# Reading a Helical Interface: A Minibinder Against H/ACA Ribonucleoprotein Complex Subunit 2

The target is H/ACA ribonucleoprotein complex subunit 2, a eukaryotic protein of the particles that guide pseudouridine formation in RNA. The binder is a 70-residue minibinder.

Target sequence: MGKKDKSEKKKEVEDDDDAEDGSKKQVFLSPIASPLAGKKLTKKALKCIKKASGAKTLRRGVKEVVKALKKDTKGLCIIAGNISPIDVIAHVPILCEEKAVPYCYVPSKEELGQASLTKRPTSIVLVTCAADFKEAYEELSAEMAALAPASS

Starting binder sequence: SEEELMRRRRKAYYRRNGRWMLEMAREQTGDRAKIRRAERLFEELLRAVDSNDLDEAYRKFIQSYDLVMQ

The predicted pose of the binder on its target:
């Protein structure tokens, strides 16, 4: 029974860096992390993010993504589901809804950072299409759109 | 109009996710005072949405989130 946080009741093993997934780490998932990508879609999103980073069509971070969305940049927005405090990113899904930009959550900012080719956790990215990965982008876009609630 | 459609989408988001957070508060605790506060926050959120006070709606939305996370 490992301890992640000596003062917290939620005790998770910190020295298990690649197994910080699953049910025992999901205690930090935001209650508004919806739609949440399942395991398979998460893999597709992270792969597409890595390709966008290499093609230099990836925006990362709240300020850069919000700026792009306000200028009507089209793309796919992927948000980490474990960000706290929430008001750091809470306005981003709202802006995506307003601009009809597909968005979804993936479970952890650590995975998002790794896909973005950085060691730092990354809260949010915006993927725009490039010829280098157009087919992967369009597949991800369609699957993300299928996650959207019917009323929106 | 485009602005009206954007406003409708934002309002729908607040209603959907605000209700979700209230349901979570009811399921996660037996603390009646916390549940009553969550209910008041959702009512205030809905009033702000209905009156087009979207800055106030955002504030109530964040307060609802913070309450659930306590």
């Amino acid at each position: 029974m490992g301890k992640k946080d000596k003062s917290e009741k939620k005790k998770e093993v910190e020295d298990d860096d690649d197994a910080e997934d699953g049910s025992k780490k999901q205690v930090f998932l935001s209650p508004i992390a919806s739609p949440l990508a399942g395991k398979k879609l998460t893999k597709k999103a992270l792969k597409c993010i890595k390709k966008a980073s290499g093609a230099k069509t990836l925006r990362r971070g709240v300020k850069e993504v919000v700026k792009a969305l306000k200028k009507d940049t089209k793309g796919l927005c992927i948000i980490a589901g474990n960000i706290s405090p929430i008001d750091v990113i809470a306005h981003v899904p709202i802006l995506c809804e307003e601009k009809a930009v597909p968005y979804c959550y993936v479970p952890s900012k650590e995975e998002l950072g790794q896909a973005s080719l950085t060691k730092r956790p990354t809260s949010i990215v915006l993927v725009t299409c490039a010829a280098d990965f157009k087919e992967a982008y369009e597949e991800l876009s369609a699957e993300m759109a299928a996650l959207a609630p019917a009323s929106s | 109009s485009e602005e009206e459609l954007m406003r409708r989408r934002r309002k729908a988001y607040y209603r959907r996710n605000g209700r979700w957070m209230l349901e979570m508060a009811r399921e996660q605790t037996g603390d009646r005072a916390k549940i009553r506060r969550a209910e008041r926050l959702f009512e205030e959120l809905l009033r702000a949405v209905d009156s087009n006070d979207l800055d106030e709606a955002y504030r109530k939305f964040i307060q609802s989130y913070d309450l659930v996370m306590q």

Every structure and every verdict on binding below is computed from a modelled interface, not measured.

## The site

The binder lays its first and third helices against the target. The target offers a helix running from Ile86 to Lys99, with an apolar stripe (Ala90, Pro93, Ile94) and an acidic end (Glu97, Glu98). Beside it lies a loop containing Phe28, Pro31, Ile32 and Ser34.

In the starting binder, helix 1 supplies Arg9, Arg10 and Arg16 near the acidic end, Tyr13 and Tyr14 near Ile94, and Met24 near Pro31. Helix 3 supplies Tyr58, Phe61, Ile62, Tyr65, Val68 and Met69, which cover the target helix and the loop.

## Helix 1, from the acidic end to Ile32

The first design carries M6R and N17M. In the parent, here the starting binder, Met6 packs against the target's Glu98, and Asn17 only grazes Ile32. Bearing the M6R and N17M substitutions, the binder is predicted to bind the target more strongly. Arg6 forms a salt bridge with Asp72 and lies along Glu98 and Lys99, though its charge matches that of Lys99. Met17 packs on Ile32 and Ser34, probably because its longer, apolar chain suits Ile32 better than an amide does. The two effects cannot be separated. Both mutations are kept, and this design becomes the parent.

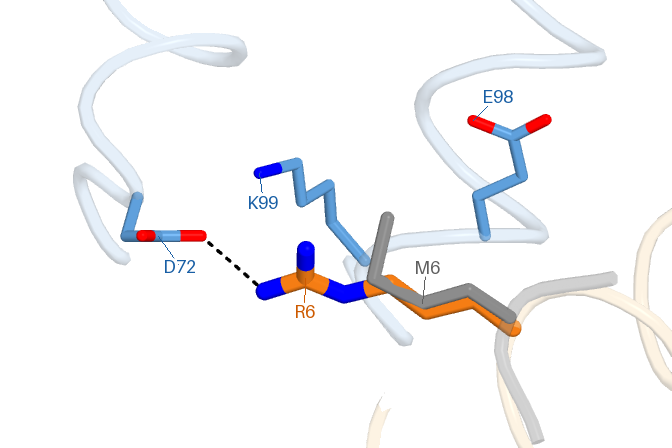
M6R on the binder, with the old side chain in gray, the new one in orange, and the target's Asp72, Glu98 and Lys99 in blue. Each close-up shows one of several predicted models, with close polar atoms joined by dashes; the text counts only contacts that most of the models share.

The next design combines M17T with V68W. Met17 packs on the target's Ile32 and Ser34; Val68, on helix 3, packs on Pro31. With M17T and V68W, the predicted affinity of the binder for the target falls sharply. The model finds no reliable placement for the new side chains, so there are no contacts to interpret. Threonine is shorter and more polar than methionine, and tryptophan much bulkier than valine; either change could plausibly upset the fit. The parent stands.

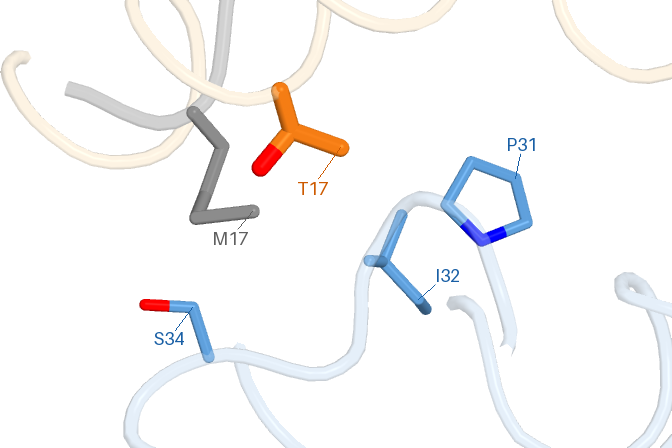
M17T on the binder, near the target's Pro31, Ile32 and Ser34.

R6M and F61L come next. Arg6 holds the salt bridge with Asp72 and packs on Glu98 and Lys99, while Phe61, on helix 3, packs on Ile32. With R6M and F61L, the binder may well bind the target far less avidly, according to the model. Met6 still packs on Glu98 and Lys99 but gives up the salt bridge. Leu61 makes no steady contact, and Met17 loses Ser34. The smaller, non-aromatic side chain at 61 is a likely contributor, though the pair does not isolate it. Neither mutation is kept.

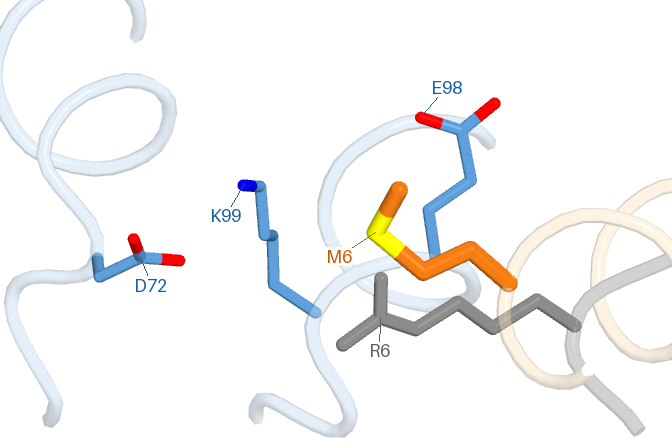
R6M on the binder, beside the target's Asp72, Glu98 and Lys99.

Another design joins M17L to G30L. Met17 packs on Ile32 and Ser34 as before; Gly30 sits in a binder loop and has no steady contact with the target. Bearing the M17L and G30L substitutions, the binder is predicted to bind the target far less strongly. No dependable pose emerges, so the contacts cannot explain the loss. Replacing glycine may restrict the loop, but that is only a possibility. The parent is unchanged.

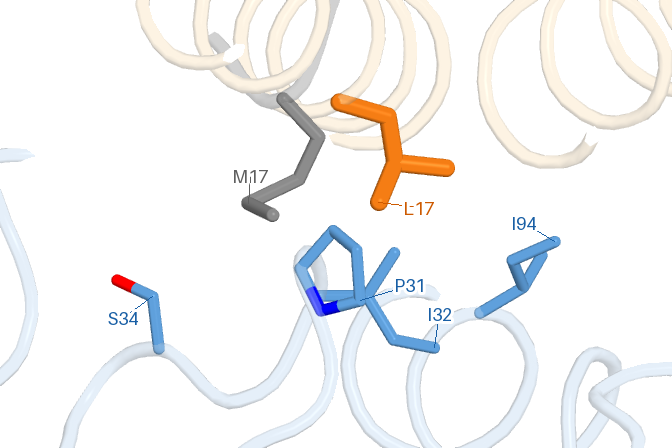
M17L laid onto the earlier design's pose, with the target's Pro31, Ile32, Ser34 and Ile94.

## Helix 3 against the Ile94 stripe, and the arginines opposite

Y58F and V68I both fall on helix 3. In the parent, Tyr58 packs on the target's Ile94 and Val68 on Pro31. With Y58F and V68I, the predicted affinity of the binder for the target rises. Phe58 now packs on Ala90 and His91 as well as Ile94, and Ile68 keeps Pro31. Losing a hydroxyl probably suits this largely apolar stretch, but V68I may share the credit. Both mutations are carried forward into a new parent.

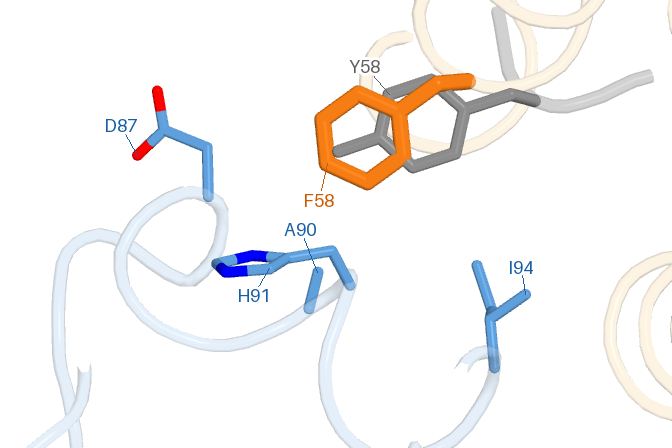
Y58F on the binder, over the target's Asp87, Ala90, His91 and Ile94.

R10E and R16N alter two arginines on helix 1. Arg10 forms a salt bridge with Glu98 and packs on Ile94; Arg16 forms one with Glu97 and packs on Pro149 and Ser151. With R10E and R16N, the binder may well bind the target far less avidly, the model suggests. The prediction gives no trustworthy arrangement for either new residue. Charge offers a likely reason: one mutation puts an acid near target acids, and the other removes a positive charge. The parent stays.

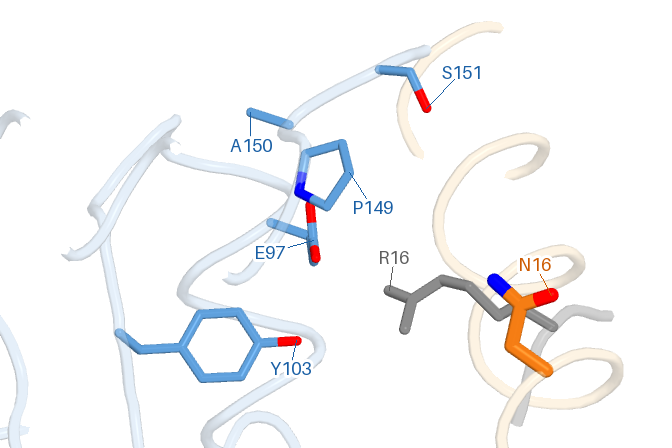
R16N on the binder, near the target's Glu97, Tyr103, Pro149, Ala150 and Ser151.

M17I and I68K follow. Met17 packs on Ile32 and Ser34, and Ile68 on Pro31. Bearing the M17I and I68K substitutions, the binder is predicted to bind the target far less strongly. Again the modelled pose is too uncertain to read contacts from. A charged lysine is a poor match for Pro31, which makes I68K a reasonable suspect, but M17I is not cleared. Both are dropped.

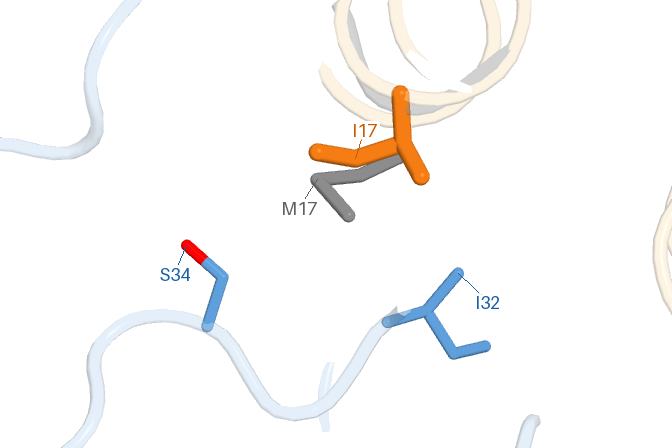
M17I laid onto the earlier design's pose, with the target's Ile32 and Ser34.

R10K and F58Y are both modest changes. Arg10 pairs with Glu98 and packs on Ile94; Phe58 covers Ala90, His91 and Ile94. With R10K and F58Y, the predicted affinity of the binder for the target falls steeply. Lys10 still packs on Ile94 and Glu98, but the salt bridge is gone. Tyr58 retains only Ile94, and Ile62 loses Asp87. New contacts from Arg16 to Tyr103 and from Trp20 to Ser34 do not make up the difference. The added hydroxyl and the lost charge pairing may both matter. The parent remains.

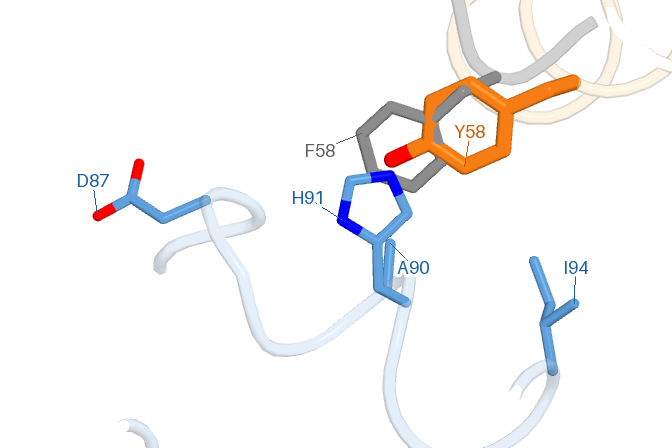
F58Y on the binder, over the target's Asp87, Ala90, His91 and Ile94.

## Position 20 and the Pro31 loop

One design brings four mutations: R6M, W20R, E23R and Y65I. Arg6 pairs with Asp72, packs on Glu98 and lies close to Lys99. Trp20 hydrogen-bonds to the backbone of Pro31, Glu23 has no steady contact, and Tyr65 packs on Pro31, Ile32 and Ile86. With R6M, W20R, E23R and Y65I, the binder may well bind the target more avidly, by prediction. Met6 packs on Glu98 and Lys99. Arg20 keeps the Pro31 hydrogen bond and adds Ser34, Arg23 still touches nothing steadily, and Ile65 keeps all three apolar contacts. Phe61 gains Ile94, while Met21 loses Ile32. An apolar side chain at 65 plausibly suits its neighbors, but no single mutation can claim the gain. All four are kept in the new parent.

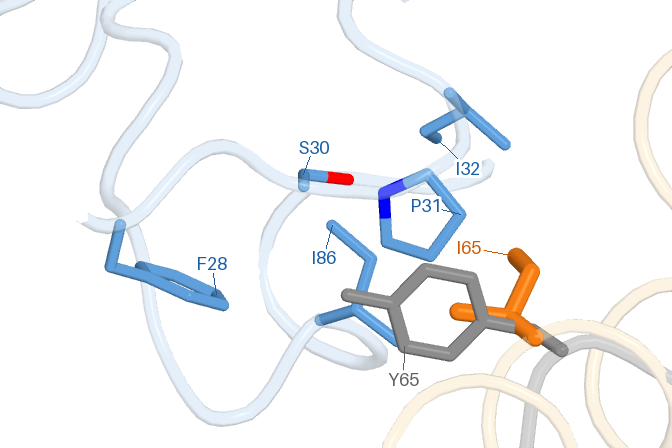
Y65I on the binder, among the target's Phe28, Ser30, Pro31, Ile32 and Ile86.

Another set of four is M6L, Y14A, M24I and I68N. Met6 packs on Glu98 and Lys99, Tyr14 on Ile94, and Met24 and Ile68 on Pro31. Bearing the M6L, Y14A, M24I and I68N substitutions, the binder is predicted to bind the target far less strongly. The pose shifts: Leu6 packs on Glu98 and Ala100, Ala14 and Asn68 make no steady contact, and Ile24 merely brushes Pro31. Arg16 loses its salt bridge with Glu97, although Arg9 gains one. Less apolar cover over Ile94 and Pro31 is the likely theme, with the blame shared. None is adopted.

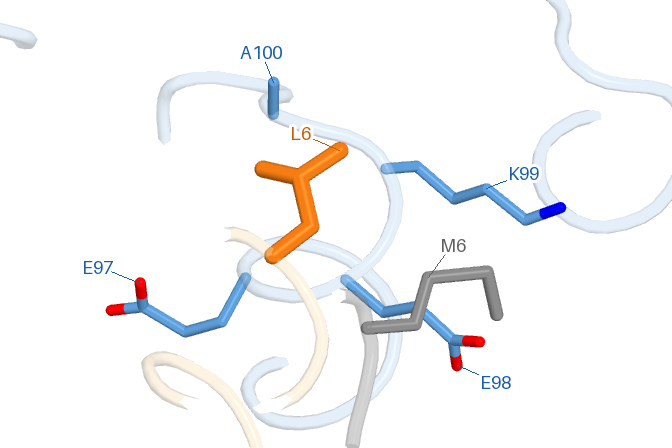
M6L on the binder, near the target's Glu97, Glu98, Lys99 and Ala100.

R16K and R20A come together. Arg16 forms a salt bridge with Glu97 and packs on Pro149; Arg20 hydrogen-bonds to the backbone of Pro31 and packs on Ser34. With R16K and R20A, the predicted affinity of the binder for the target falls. Lys16 only skims Pro149 and Ser151, without the salt bridge, and Ala20 reaches nothing steadily. Alanine's short, nonpolar side chain cannot replace that hydrogen bond, though R16K may contribute equally. The parent holds.

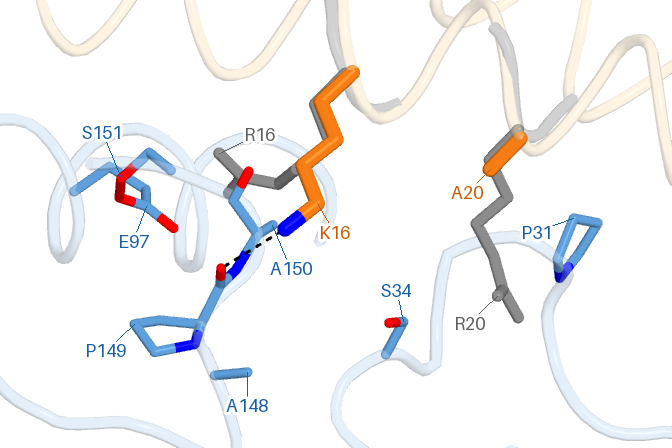
R16K and R20A on the binder, with the target's Pro31, Ser34, Glu97, Ala148, Pro149, Ala150 and Ser151.

R9K and R20K exchange two arginines for lysines. Arg9 packs on Glu97 and Glu98 and hydrogen-bonds to the backbone of Glu98; Arg20 makes its usual contacts with Pro31 and Ser34. With R9K and R20K, the binder may well bind the target less avidly, the model indicates. Lys9 packs on Glu97 alone, and Lys20 on Ser34 alone. Both hydrogen bonds disappear, so positive charge by itself is probably not enough. Neither lysine is kept.

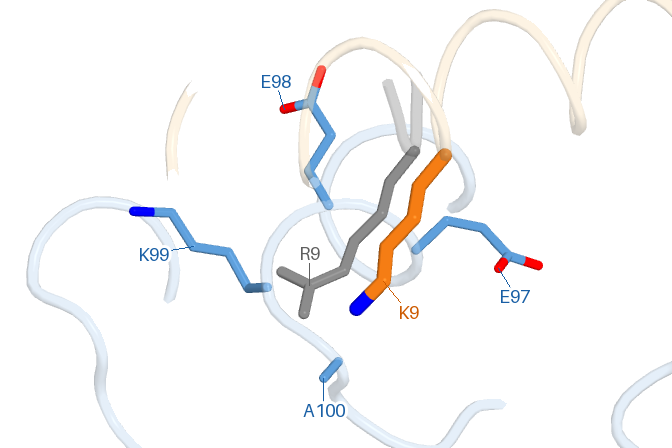
R9K on the binder, beside the target's Glu97, Glu98, Lys99 and Ala100.

R20Q is paired with F61Y. Arg20 touches Pro31 and Ser34, and Phe61 packs on Ile32 and Ile94. Bearing the R20Q and F61Y substitutions, the binder is predicted to bind the target with about the same strength. Gln20 keeps the hydrogen bond to the Pro31 backbone but loses Ser34. Tyr61 retains its packing, adds Ala90 and hydrogen-bonds to that residue's backbone, while Phe58 loses Ala90. These gains and losses may roughly cancel. The parent is retained.

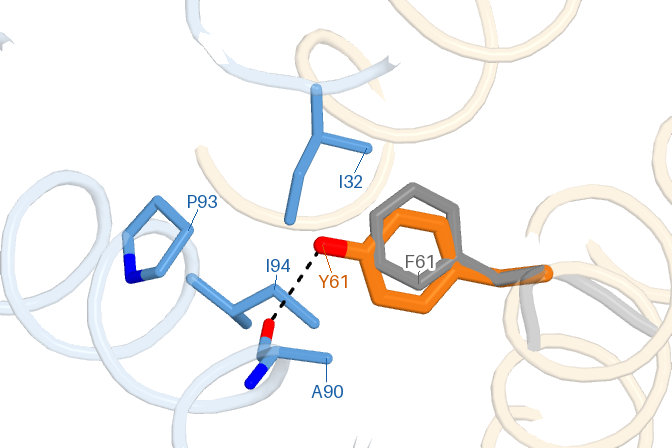
F61Y on the binder, near the target's Ile32, Ala90, Pro93 and Ile94.

## The acidic end and the apolar stripe together

R10K, Y13T, M24E and M69V span both helices. Arg10 pairs with Glu98 and packs on Ile94; Tyr13 packs on Pro93, Ile94 and Glu97; Met24 packs on Pro31; and Met69 packs on Phe28 and Pro31. With R10K, Y13T, M24E and M69V, the predicted affinity of the binder for the target falls heavily. The model does not commit to a pose. Loss of apolar and aromatic surface is a likely factor, but four simultaneous changes hide the main cause. The parent stays in place.

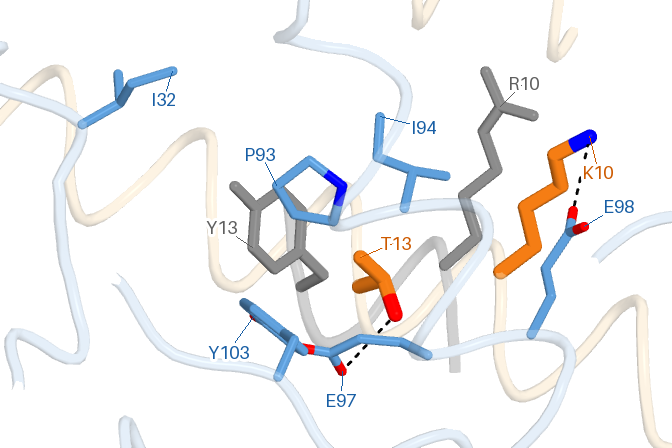
Y13T and R10K on the binder, near the target's Ile32, Pro93, Ile94, Glu97, Glu98 and Tyr103.

R20N and F58Q are next. Arg20 contacts Pro31 and Ser34, and Phe58 packs on Ala90, His91 and Ile94. With R20N and F58Q, the binder may well bind the target less avidly, as modelled. Asn20 has no steady contact, and Gln58 touches its three neighbors only lightly. Asparagine is probably too short for the loop, and a polar amide is a weak substitute for an aromatic ring. Neither is carried forward.

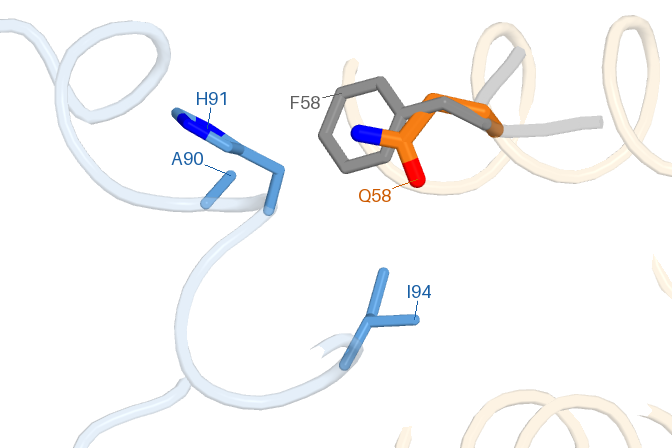
F58Q on the binder, over the target's Ala90, His91 and Ile94.

R9M and M17S follow. Arg9 packs on Glu97 and Glu98 and hydrogen-bonds to the Glu98 backbone; Met17 now packs on Ile32. Bearing the R9M and M17S substitutions, the binder is predicted to bind the target less strongly. Met9 keeps only Glu97, and Ser17 has just a faint contact with Ile32. Lost charge at 9 and lost apolar surface at 17 both fit the result. The parent is unchanged.

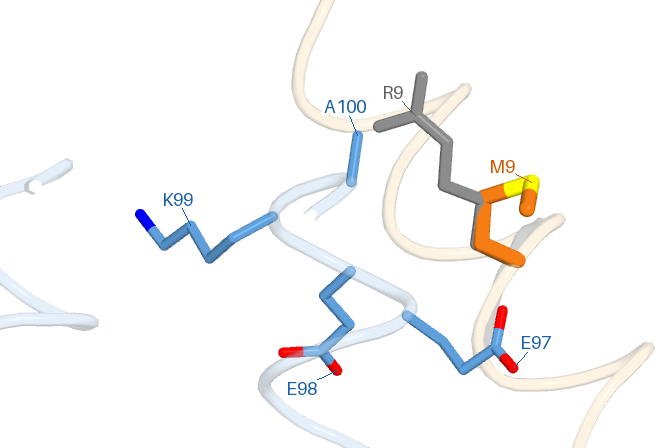
R9M on the binder, beside the target's Glu97, Glu98, Lys99 and Ala100.

M17L returns, now with F61P. Met17 packs on Ile32, and Phe61 on Ile32 and Ile94. With M17L and F61P, the predicted affinity of the binder for the target drops markedly. Leu17 hardly meets Ile32, and Pro61 makes no steady contact. Proline also tends to disrupt a helix, so F61P is a likely cause, though not an isolated one. Both are rejected.

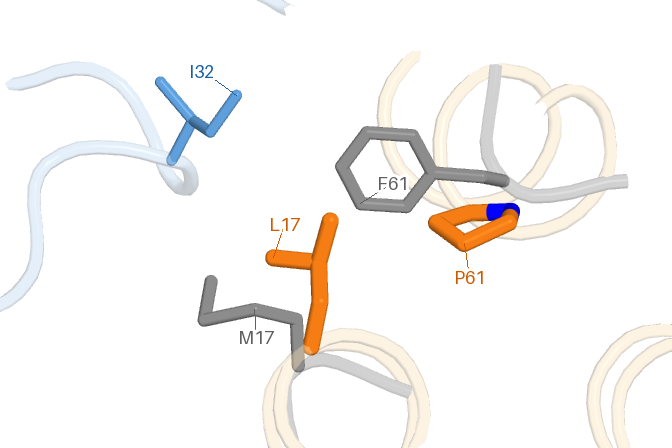
M17L and F61P, with the old binder laid onto the new pose, around the target's Ile32.

M6H and R9E sit at the acidic end. Met6 packs on Glu98 and Lys99, and Arg9 on Glu97 and Glu98, with its hydrogen bond to the Glu98 backbone. With M6H and R9E, the binder may well bind the target far less avidly, on the model's evidence. His6 keeps Glu98 only, and Glu9 places a negative charge near Glu97. That repulsion is the likelier problem, though M6H may add to it. The parent remains.

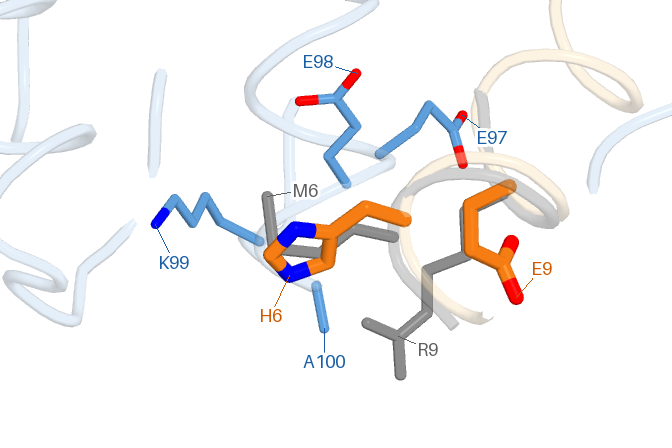
R9E and M6H on the binder, near the target's Glu97, Glu98, Lys99 and Ala100.

M6R comes with V49L. Met6 packs on Glu98 and Lys99; Val49, on helix 2, has no steady contact. Bearing the M6R and V49L substitutions, the binder is predicted to bind the target about as strongly as before. Arg6 regains the salt bridge with Asp72 and packs on Glu98, but sits near the like charge of Lys99. Attraction and repulsion may offset each other; Leu49 still touches nothing steadily. The parent is kept.

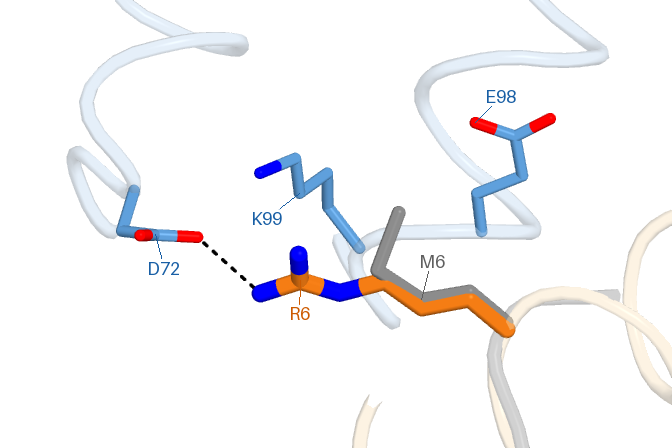
M6R on the binder, beside the target's Asp72, Glu98 and Lys99.

## The best design

The best design is therefore the parent that gained R6M, W20R, E23R and Y65I. Relative to the starting binder it carries N17M, W20R, E23R, Y58F, Y65I and V68I, with Met6 restored. It is predicted to bind far more strongly than the start, through a confidently modelled interface.

Final binder sequence: SEEELMRRRRKAYYRRMGRRMLRMAREQTGDRAKIRRAERLFEELLRAVDSNDLDEAFRKFIQSIDLIMQ

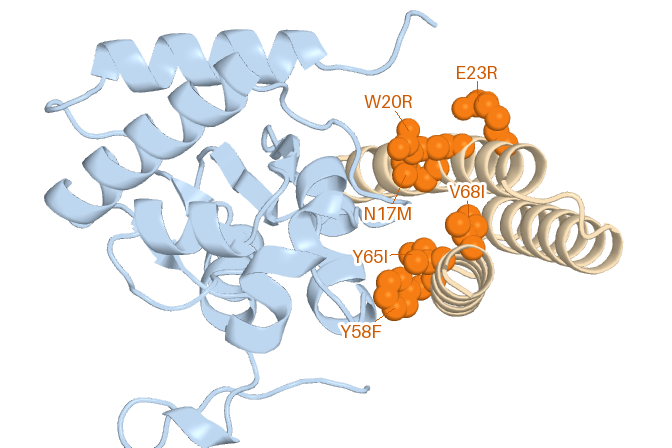
The whole final complex, with the target in pale blue, the binder in pale orange, and the side chains that differ from the start as orange spheres.

## What this target wants from a binder

The predictions favor arginine at positions 9, 10 and 16, facing Glu97 and Glu98. Acidic replacements at 9 and 10 accompany large losses, and lysine at any of the three appears only in weaker designs, always with a partner mutation. Position 6 is more forgiving: methionine and arginine both serve.

Over Ile94 and its neighbors, the predictions favor aromatic residues: tyrosine at 13 and 14, phenylalanine at 58, and phenylalanine or perhaps tyrosine at 61. Around Pro31 and Ile32, they favor apolar side chains at 24, 65, 68 and 69. Polar or charged residues at 24 and 68 are best avoided, although they were never tested alone.

Methionine at 17 appears in every improved design, while threonine, serine, leucine and isoleucine appear only in weaker ones. Since leucine and isoleucine are also apolar, hydrophobicity alone does not explain the preference. Position 20 seems to need a side chain that can hydrogen-bond to the backbone of Pro31: arginine does so, and glutamine may be an acceptable alternative.